# Designing a minibinder against U-box domain-containing protein 3

The target is U-box domain-containing protein 3 from Mesangiospermae.

Target sequence: MVDKAVALLANLSTIAEGRLAIAREGGIPLLVEIVESGSRRGKENAASILLQLCLHNSKYCTLVLQEGAVPPLVALSQSGTPRAKEKV

Starting binder: SEEEELRLERRLYNHIMPVADSLLKSGNLEIAKDLMIDLLEDEPDFAENYEKFKNAETEEEFLAALEEFREKLEEYFEEEFEEAEEEEASN

Predicted structure:
């Protein structure tokens, strides 16, 4: 189940070792795709992961932006998620 | 579509296993175990894999459990894609 797996990754992203593992193993493009086309809960959790990556490492933030995260994050913020909007 | 959702699910699970492997190799066996245990909890198709992760106490045992899960997961998604194709064909 996509929603369960994304929620577990979101919890893992609160830990430095988890953030490193997620980014190292190519998670950023996948998370951007989930923000674009996932379920409501999946989008919120994927956005949370991307936010955590950006907050803790500017290289990850650059990669997140390069994957085209801004348009889907803006769309998500229109459903009442201001945290994603602030980070753009 | 149901097929697109399965492709995304397959990709996500194929990402989680390398994440667990990365955690293990960083010396974080318990974090890697908790990730996989939580992922497979209440998943009857993977009950045997759940028990192997839960009972793994060494890096070697955890890696063996990961390989078994990878094989089972491939079988699982092959079956799910076949069902999705049949469902679309009947529409």

All structures and binding effects here are computed rather than measured, and may be mistaken.

## Variant 1: P18R

When P18R is modeled, the complex with the target is stabilized. Pro18, in the binder's first helix, only rests against target Glu25. Arginine keeps that contact and adds a salt bridge and a hydrogen bond to the glutamate's backbone, while binder His15 shifts its hydrogen bonding from Glu25 to the backbone of target Ile22 and Gly27. Charge pairing probably explains the gain, though removing a proline may also help the helix. This variant becomes the incumbent.

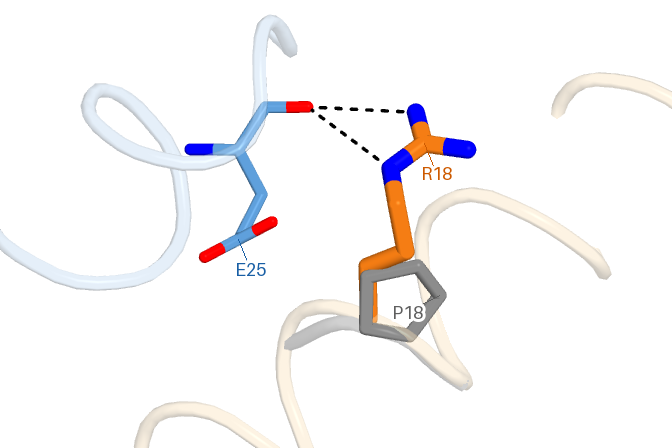
P18R beside target Glu25, with the old side chain gray, the new one orange and the target's residues blue. Only one of the repeated predictions is pictured each time, with dashes for its possible hydrogen bonds; a bond that most other predictions lack is treated as absent in the text.

## Variant 2: E9A/H15F/K25R/E83K

When E9A/H15F/K25R/E83K is introduced into the incumbent, predicted binding improves. Binder Phe15 gives up the histidine's hydrogen bonds but still lies against target Ile22, Glu25, Gly27 and Leu30, and now reaches Leu9. Binder Ala9 touches target Met1 where the glutamate touched Val2; binder positions 25 and 83 make no lasting contact. A nonpolar ring in a largely hydrophobic patch is the appealing explanation, but it is not tested alone. All four substitutions carry forward.

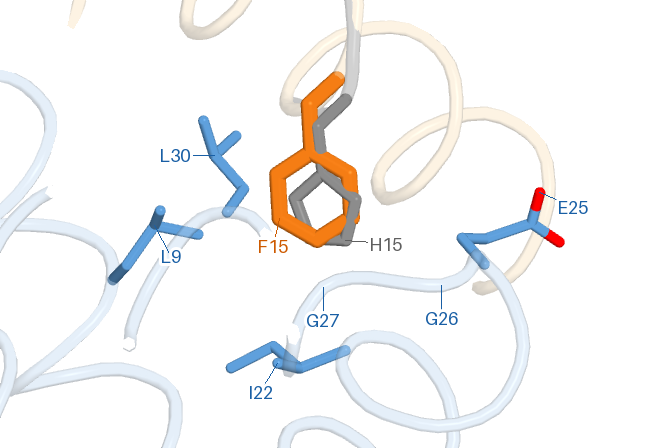
H15F among target Leu9, Ile22, Glu25, Gly26, Gly27 and Leu30.

## Variant 3: S22I

Under S22I, the binder's predicted affinity falls. Ser22, in helix 1, hydrogen-bonds to target Arg24 and touches Glu25. Isoleucine contacts both, and target Ala21 too, but cannot make the hydrogen bond. A purely nonpolar side chain seems a poor trade between these charged neighbors, and the serine stays.

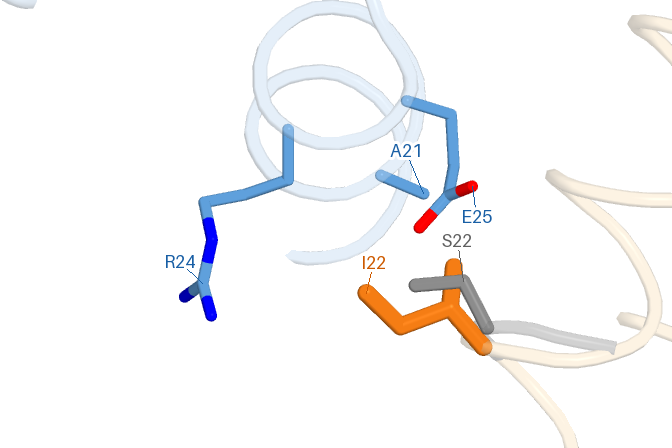
S22I beside target Ala21, Arg24 and Glu25.

## Variant 4: N28H

The binder is altered by N28H, and its modeled grip on the target stays about as it was. Asparagine and histidine both lean against target Glu17 from the loop after helix 1, so the exchange offers little new. The incumbent stands.

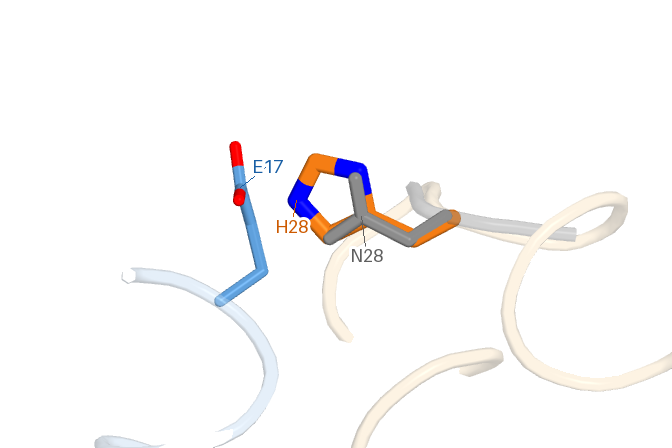
N28H next to target Glu17.

## Variant 5: R18G/V19A/E43D/Y76F

With R18G/V19A/E43D/Y76F, the predicted verdict is worse binding. Binder Gly18 loses the salt bridge and hydrogen bond to target Glu25, and Ala19 scarcely reaches the target's Ala21 and Glu25. In a binder loop, the shorter Asp43 drops the salt bridge to target Lys4, while binder Phe76 preserves the contact with target Met1. Any of the shortened side chains could be responsible, and the set is discarded.

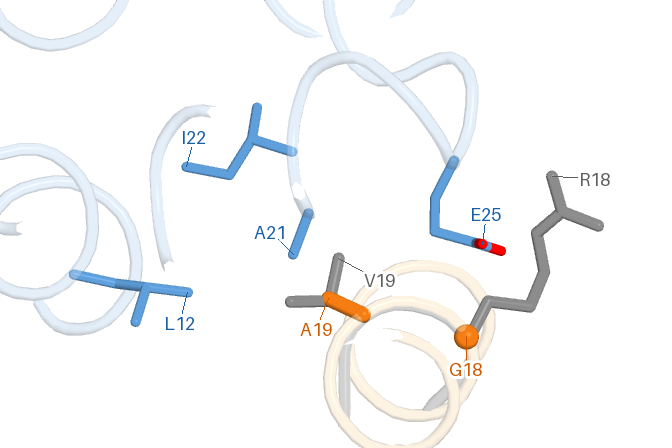
V19A and R18G with target Leu12, Ala21, Ile22 and Glu25.

## Variant 6: E48A

When E48A is modeled, the stability of the complex is essentially unaffected. Position 48, in the binder's third helix, has no persistent target contact with either side chain. The substitution is not kept.

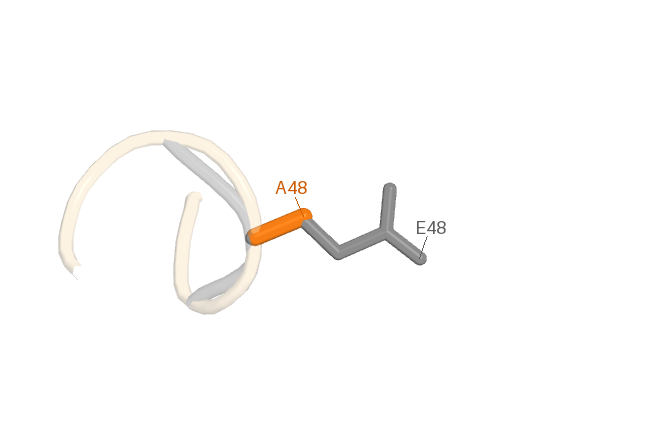
E48A, with no target residue near enough to draw.

## Variant 7: R11K

When R11K enters the incumbent, predicted binding holds steady. Lysine preserves this helix 1 position's salt bridge to target Glu33 and also touches target Leu30. Either positive side chain appears to serve, and Arg11 remains.

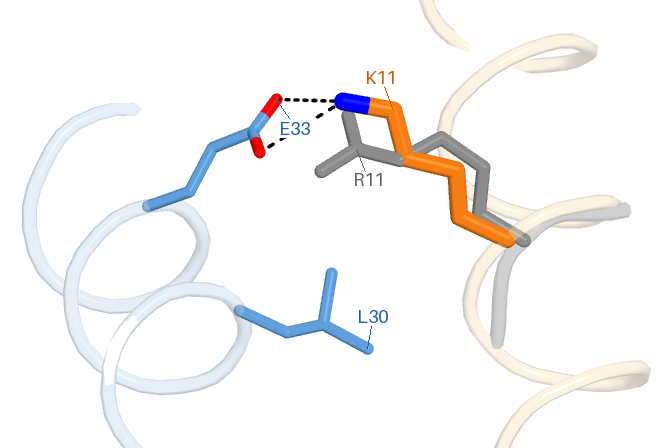
R11K with target Leu30 and Glu33.

## Variant 8: F15Y/R18Q/L23F

Under F15Y/R18Q/L23F, computed affinity moves downward. Binder Tyr15 adds hydrogen bonds to the backbone of target Ile22 and Gly27, but Gln18 has only neutral hydrogen bonds to target Glu25 where arginine had a salt bridge. Binder Phe23 meets the same target residues as leucine: Leu12, Glu17 and Ala21. The lost charge may matter, as may the bulkier side chains, since binder Val19 also loses touch with target Ala21. The incumbent is retained.

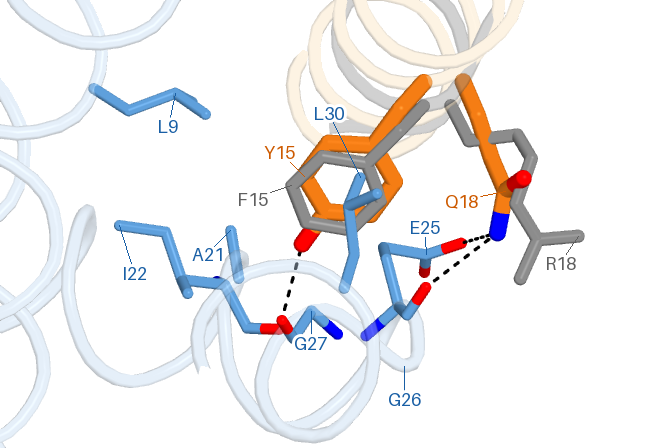
F15Y and R18Q with target Leu9, Ala21, Ile22, Glu25, Gly27 and Leu30.

## Variant 9: E5D/L8M/S22R

The binder is altered by E5D/L8M/S22R, and its predicted grip tightens. In helix 1, Met8 keeps leucine's contacts with target Val2 and Ile34 and extends to Leu30 and Glu33. Binder Arg22 trades the serine's hydrogen bond for a salt bridge to target Glu25, lying along Ala21 and Arg24 despite the latter's like charge. Binder position 5 only grazes target Val2, before and after.

Methionine's flexible reach and the added charge pair are both plausible contributors. Isoleucine at 22 touched the same target residues and lost ground, which hints that the charge matters. This variant becomes the incumbent.

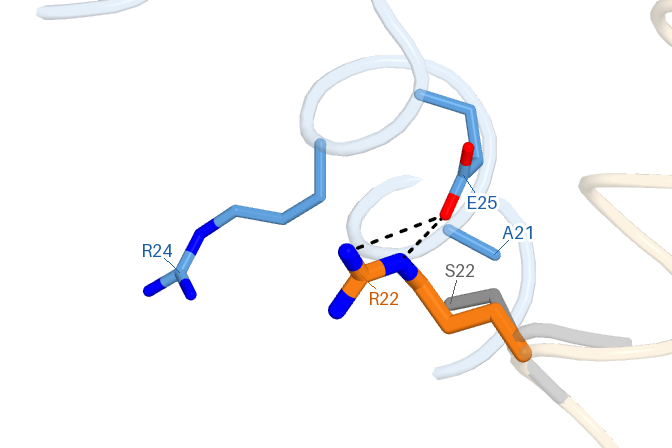
S22R beside target Ala21, Arg24 and Glu25.

## Variant 10: F15L/I16R/L23A/L39N

For F15L/I16R/L23A/L39N, the computed verdict is much worse binding. No reliable bound arrangement emerges, so there are no new contacts to read. In the incumbent, binder Phe15, Ile16, Leu23 and Leu39 together cover a hydrophobic stretch including target Ala5, Leu8, Leu9, Leu12 and Leu30. Shrinking them or making them polar all at once presumably undermines that core. None of the substitutions is kept.

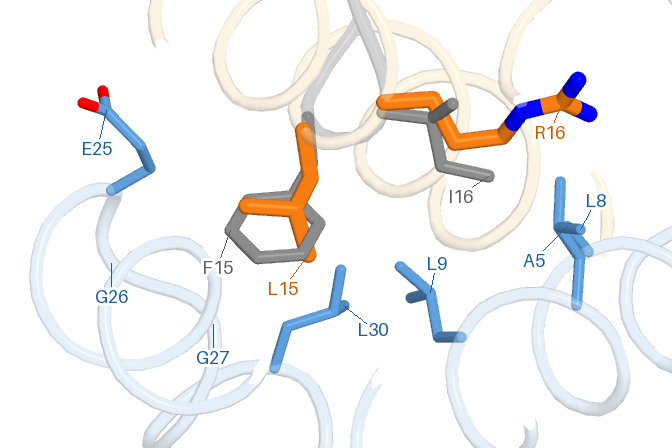
F15L and I16R with target Ala5, Leu8, Leu9, Glu25, Gly27 and Leu30.

## Variant 11: D5S/Y13W/N28D/L40K

When D5S/Y13W/N28D/L40K is modeled, the complex is strongly destabilized. Binder Tyr13 touches target Met1; tryptophan hydrogen-bonds to that residue's backbone and spreads over Lys4, Ala5 and Leu8. Binder Leu39 meanwhile loses its hold on those same residues, suggesting that the indole displaces it. Binder Asp28 also sets a negative charge beside target Glu17, Lys40 loses leucine's faint contact with target Lys4, and Ser5 remains marginal. Crowding and repulsion may both contribute, and the incumbent stays.

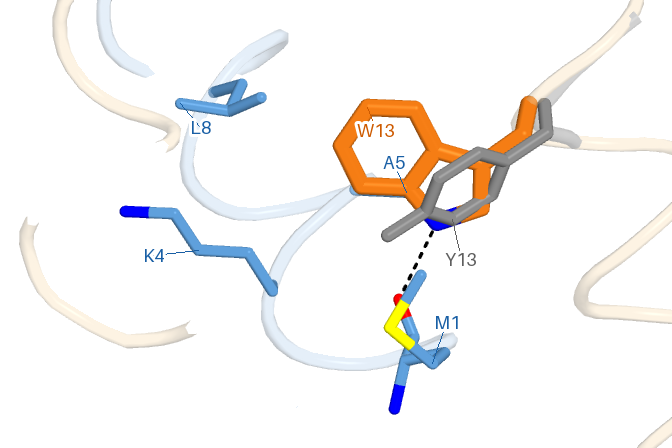
Y13W with target Met1, Lys4, Ala5 and Leu8.

## Variant 12: N28H/L29K/F62I

When N28H/L29K/F62I is introduced, predicted binding is about level with the incumbent's. Binder His28 again touches target Glu17 as asparagine does, and positions 29 and 62, in helices 2 and 4, make no steady target contact. Binder Ala9 slips off target Met1 at no evident cost. Nothing carries forward.

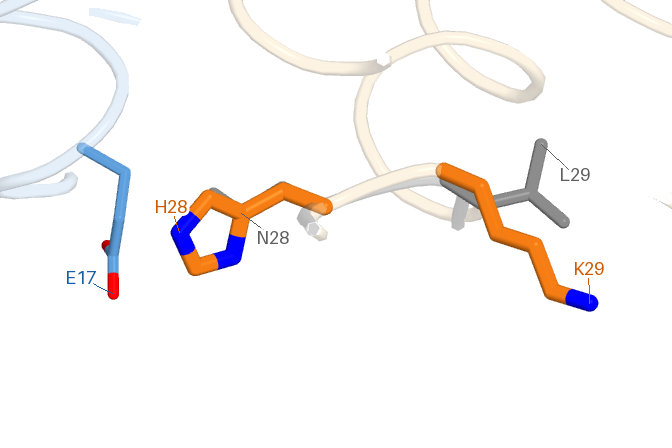
N28H and L29K near target Glu17.

## Variant 13: E87A

Under E87A, predicted affinity hardly moves. Neither glutamate nor alanine engages the target from this spot near the end of the binder's fourth helix, and the incumbent is unchanged.

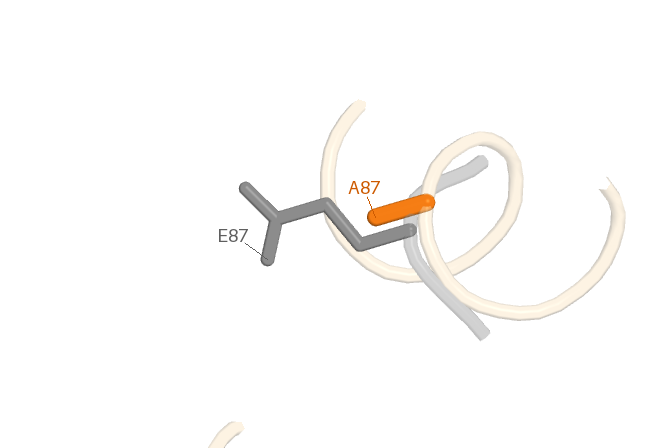
E87A, with no target residue within drawing distance.

## Variant 14: F15Q/L39I/E41M/Y76K

The binder is altered by F15Q/L39I/E41M/Y76K, and its modeled grip loosens sharply. Binder Gln15 hydrogen-bonds to the backbone of target Glu25 but no longer reaches Leu9 or Ile22, and binder Lys76 abandons target Met1. Binder Ile39 and Met41 keep their backbone hydrogen bonds to target Lys4, though Asp38 loses its own. The lost hydrophobic contacts at 15 and 76 are the likeliest cause, and the variant is set aside.

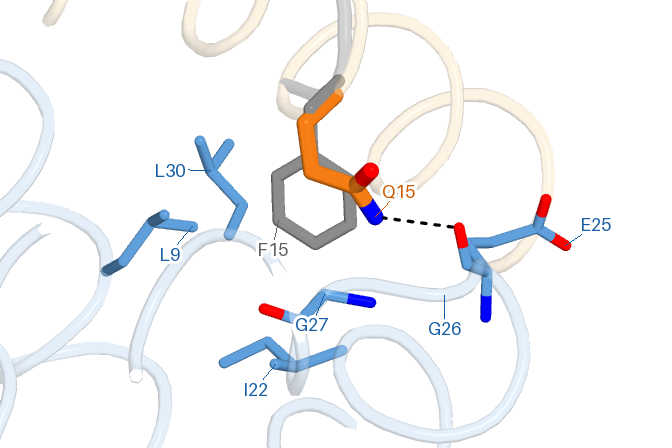
F15Q among target Leu9, Ile22, Glu25, Gly26, Gly27 and Leu30.

## Variant 15: M8R/F15Y/E43L

With M8R/F15Y/E43L, the verdict is a steep drop in predicted binding. Binder Arg8 gains a salt bridge to target Glu33 and hydrogen bonds to Ser37, but leaves the nonpolar Val2, Leu30 and Ile34. Binder Leu43 forfeits the salt bridge to target Lys4. Tyr15 keeps the binder's ring contacts and adds a hydrogen bond to the backbone of target Ile22. The new polar bonds apparently fail to repay what is lost, and the incumbent remains.

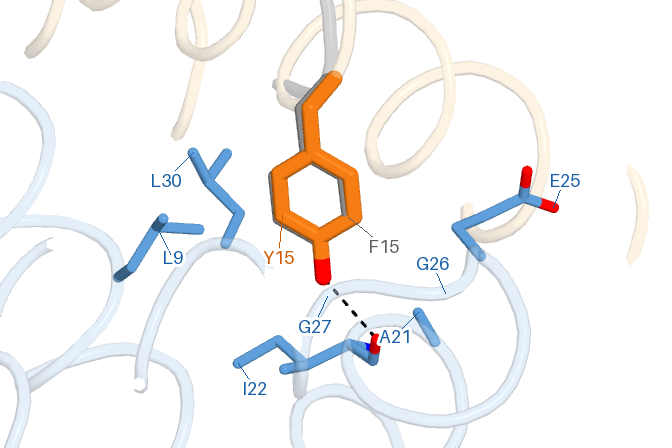
F15Y with target Leu9, Ala21, Ile22, Glu25, Gly27 and Leu30.

## Variant 16: M8L/R11K/R18P/E80A

When M8L/R11K/R18P/E80A is modeled, the complex is destabilized. Binder Leu8 retains target Glu33 and Ile34 but not Val2 or Leu30, and Pro18 gives up the salt bridge and hydrogen bond to target Glu25. Binder Lys11, neutral when tried alone, still pairs with target Glu33, and position 80 has no regular contact. The reversions at 8 and 18 therefore probably account for the decline, and the set is dropped.

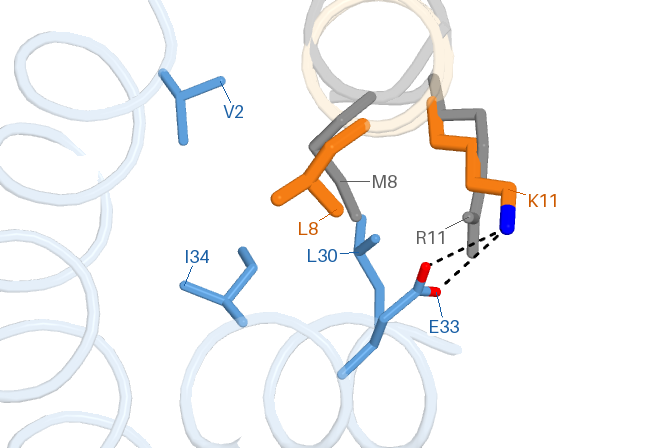
M8L and R11K with target Val2, Leu30, Glu33 and Ile34.

## Variant 17: R18E/R22W/E43I

When R18E/R22W/E43I is introduced into the incumbent, predicted binding declines steeply. Binder Glu18 confronts target Glu25 with a like charge. Binder Trp22 extends to target Leu20 but cannot pair with Glu25, and Ile43 only brushes target Lys4. Replacing salt bridges with repulsion and nonpolar contact is a likely reason, though the individual costs cannot be separated. The incumbent holds.

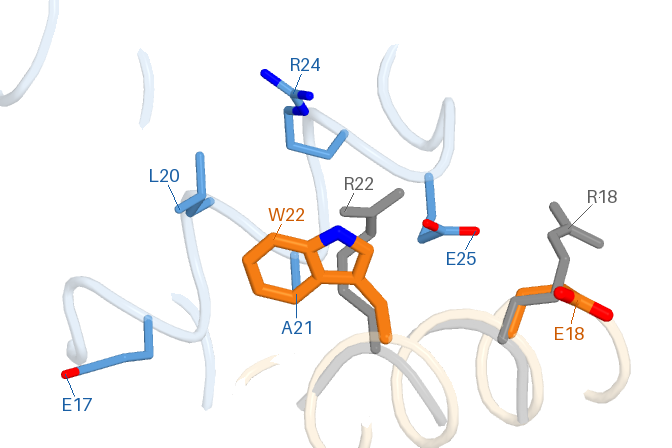
R22W and R18E with target Glu17, Leu20, Ala21, Arg24 and Glu25.

## Variant 18: L12I/I16T/E43L

Under L12I/I16T/E43L, expected affinity goes down. Binder Ile12 exchanges target Val2 and Ala5 for Val6 and Leu30, while its helix neighbor Met8 loses target Val2, Leu30 and Ile34. The smaller, polar Thr16 hardly reaches target Ala5 and Leu9, and binder Leu43 again lacks the salt bridge to target Lys4. The hydrophobic face seems sensitive to shape, although the lost charge could contribute too. These substitutions are not adopted.

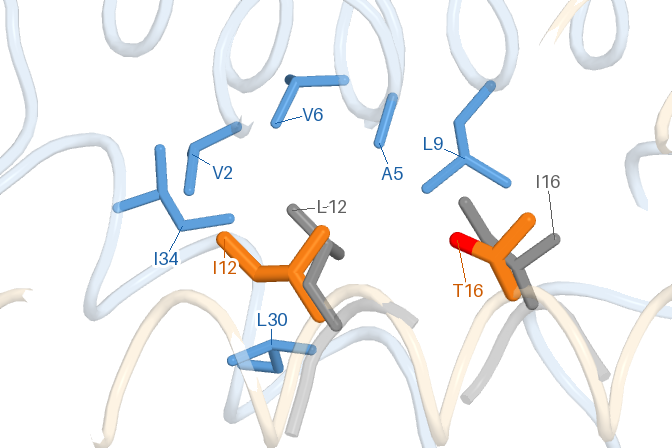
L12I and I16T with target Val2, Ala5, Val6, Leu9, Leu30 and Ile34.

## Variant 19: R11L/R18P/V19F

The binder is altered by R11L/R18P/V19F, and its predicted grip becomes far looser. Binder Leu11 and Pro18 surrender their salt bridges to target Glu33 and Glu25. Binder Phe19 leaves Glu25, keeps Ala21 and reaches target Leu9, Leu12, Gly18 and Ile22, while binder Met8 comes away from target Val2 and Leu30. Whatever the larger ring offers, it appears not to offset those losses, and the incumbent stays.

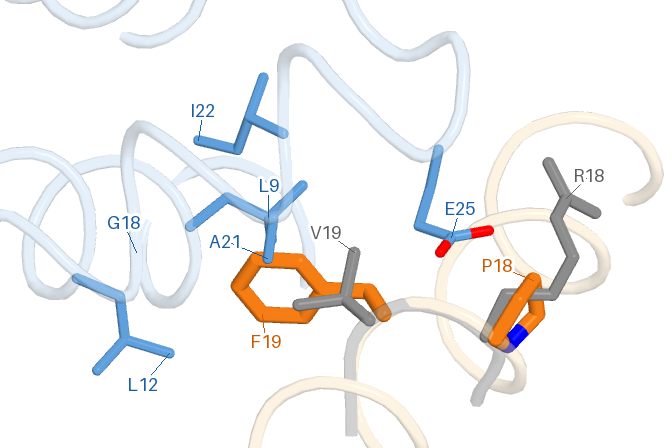
V19F and R18P with target Leu9, Leu12, Gly18, Ala21, Ile22 and Glu25.

## The final design and what the target favors

The best design is variant 9, which carries E5D/L8M/E9A/H15F/P18R/S22R/K25R/E83K. It is predicted to bind far better than the starting design, with a confidently modeled interface.

Final binder: SEEEDLRMARRLYNFIMRVADRLLRSGNLEIAKDLMIDLLEDEPDFAENYEKFKNAETEEEFLAALEEFREKLEEYFEEEFEKAEEEEASN

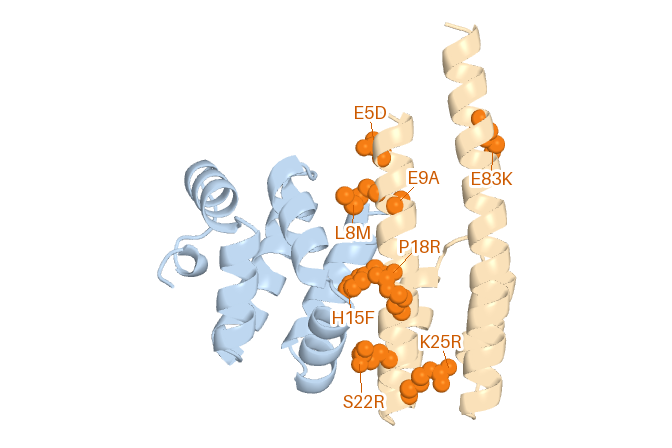
The final complex, with the target pale blue, the binder pale orange and side chains that differ from the start as orange spheres.

The predictions favor a hydrophobic face along binder helix 1. Met8 and Leu12 cover target Val2 and Ile34, Phe15 lies against target Leu9, Ile22 and Leu30, Ile16 meets target Ala5 and Leu9, and Val19 and Leu23 flank target Ala21. Binder Leu39 covers target Ala5 and Leu8, while Tyr13, Tyr76 and Phe77 gather around target Met1.

Around that face, they favor complementary charges: arginine at binder positions 18 and 22 for target Glu25, arginine or lysine at 11 for target Glu33, and glutamate at 43 for target Lys4, which also bonds to the binder backbone at 38, 39 and 41. Only Arg18 shows its benefit in isolation; the other preferences rest largely on grouped substitutions.

The models disfavor small or polar replacements in the hydrophobic face, acidic residues opposite target Glu17 or Glu25, nonpolar residues at binder position 22, and bulky rings that unseat neighboring contacts. Substitutions away from the interface, as at binder positions 48 and 87, are predicted to change little.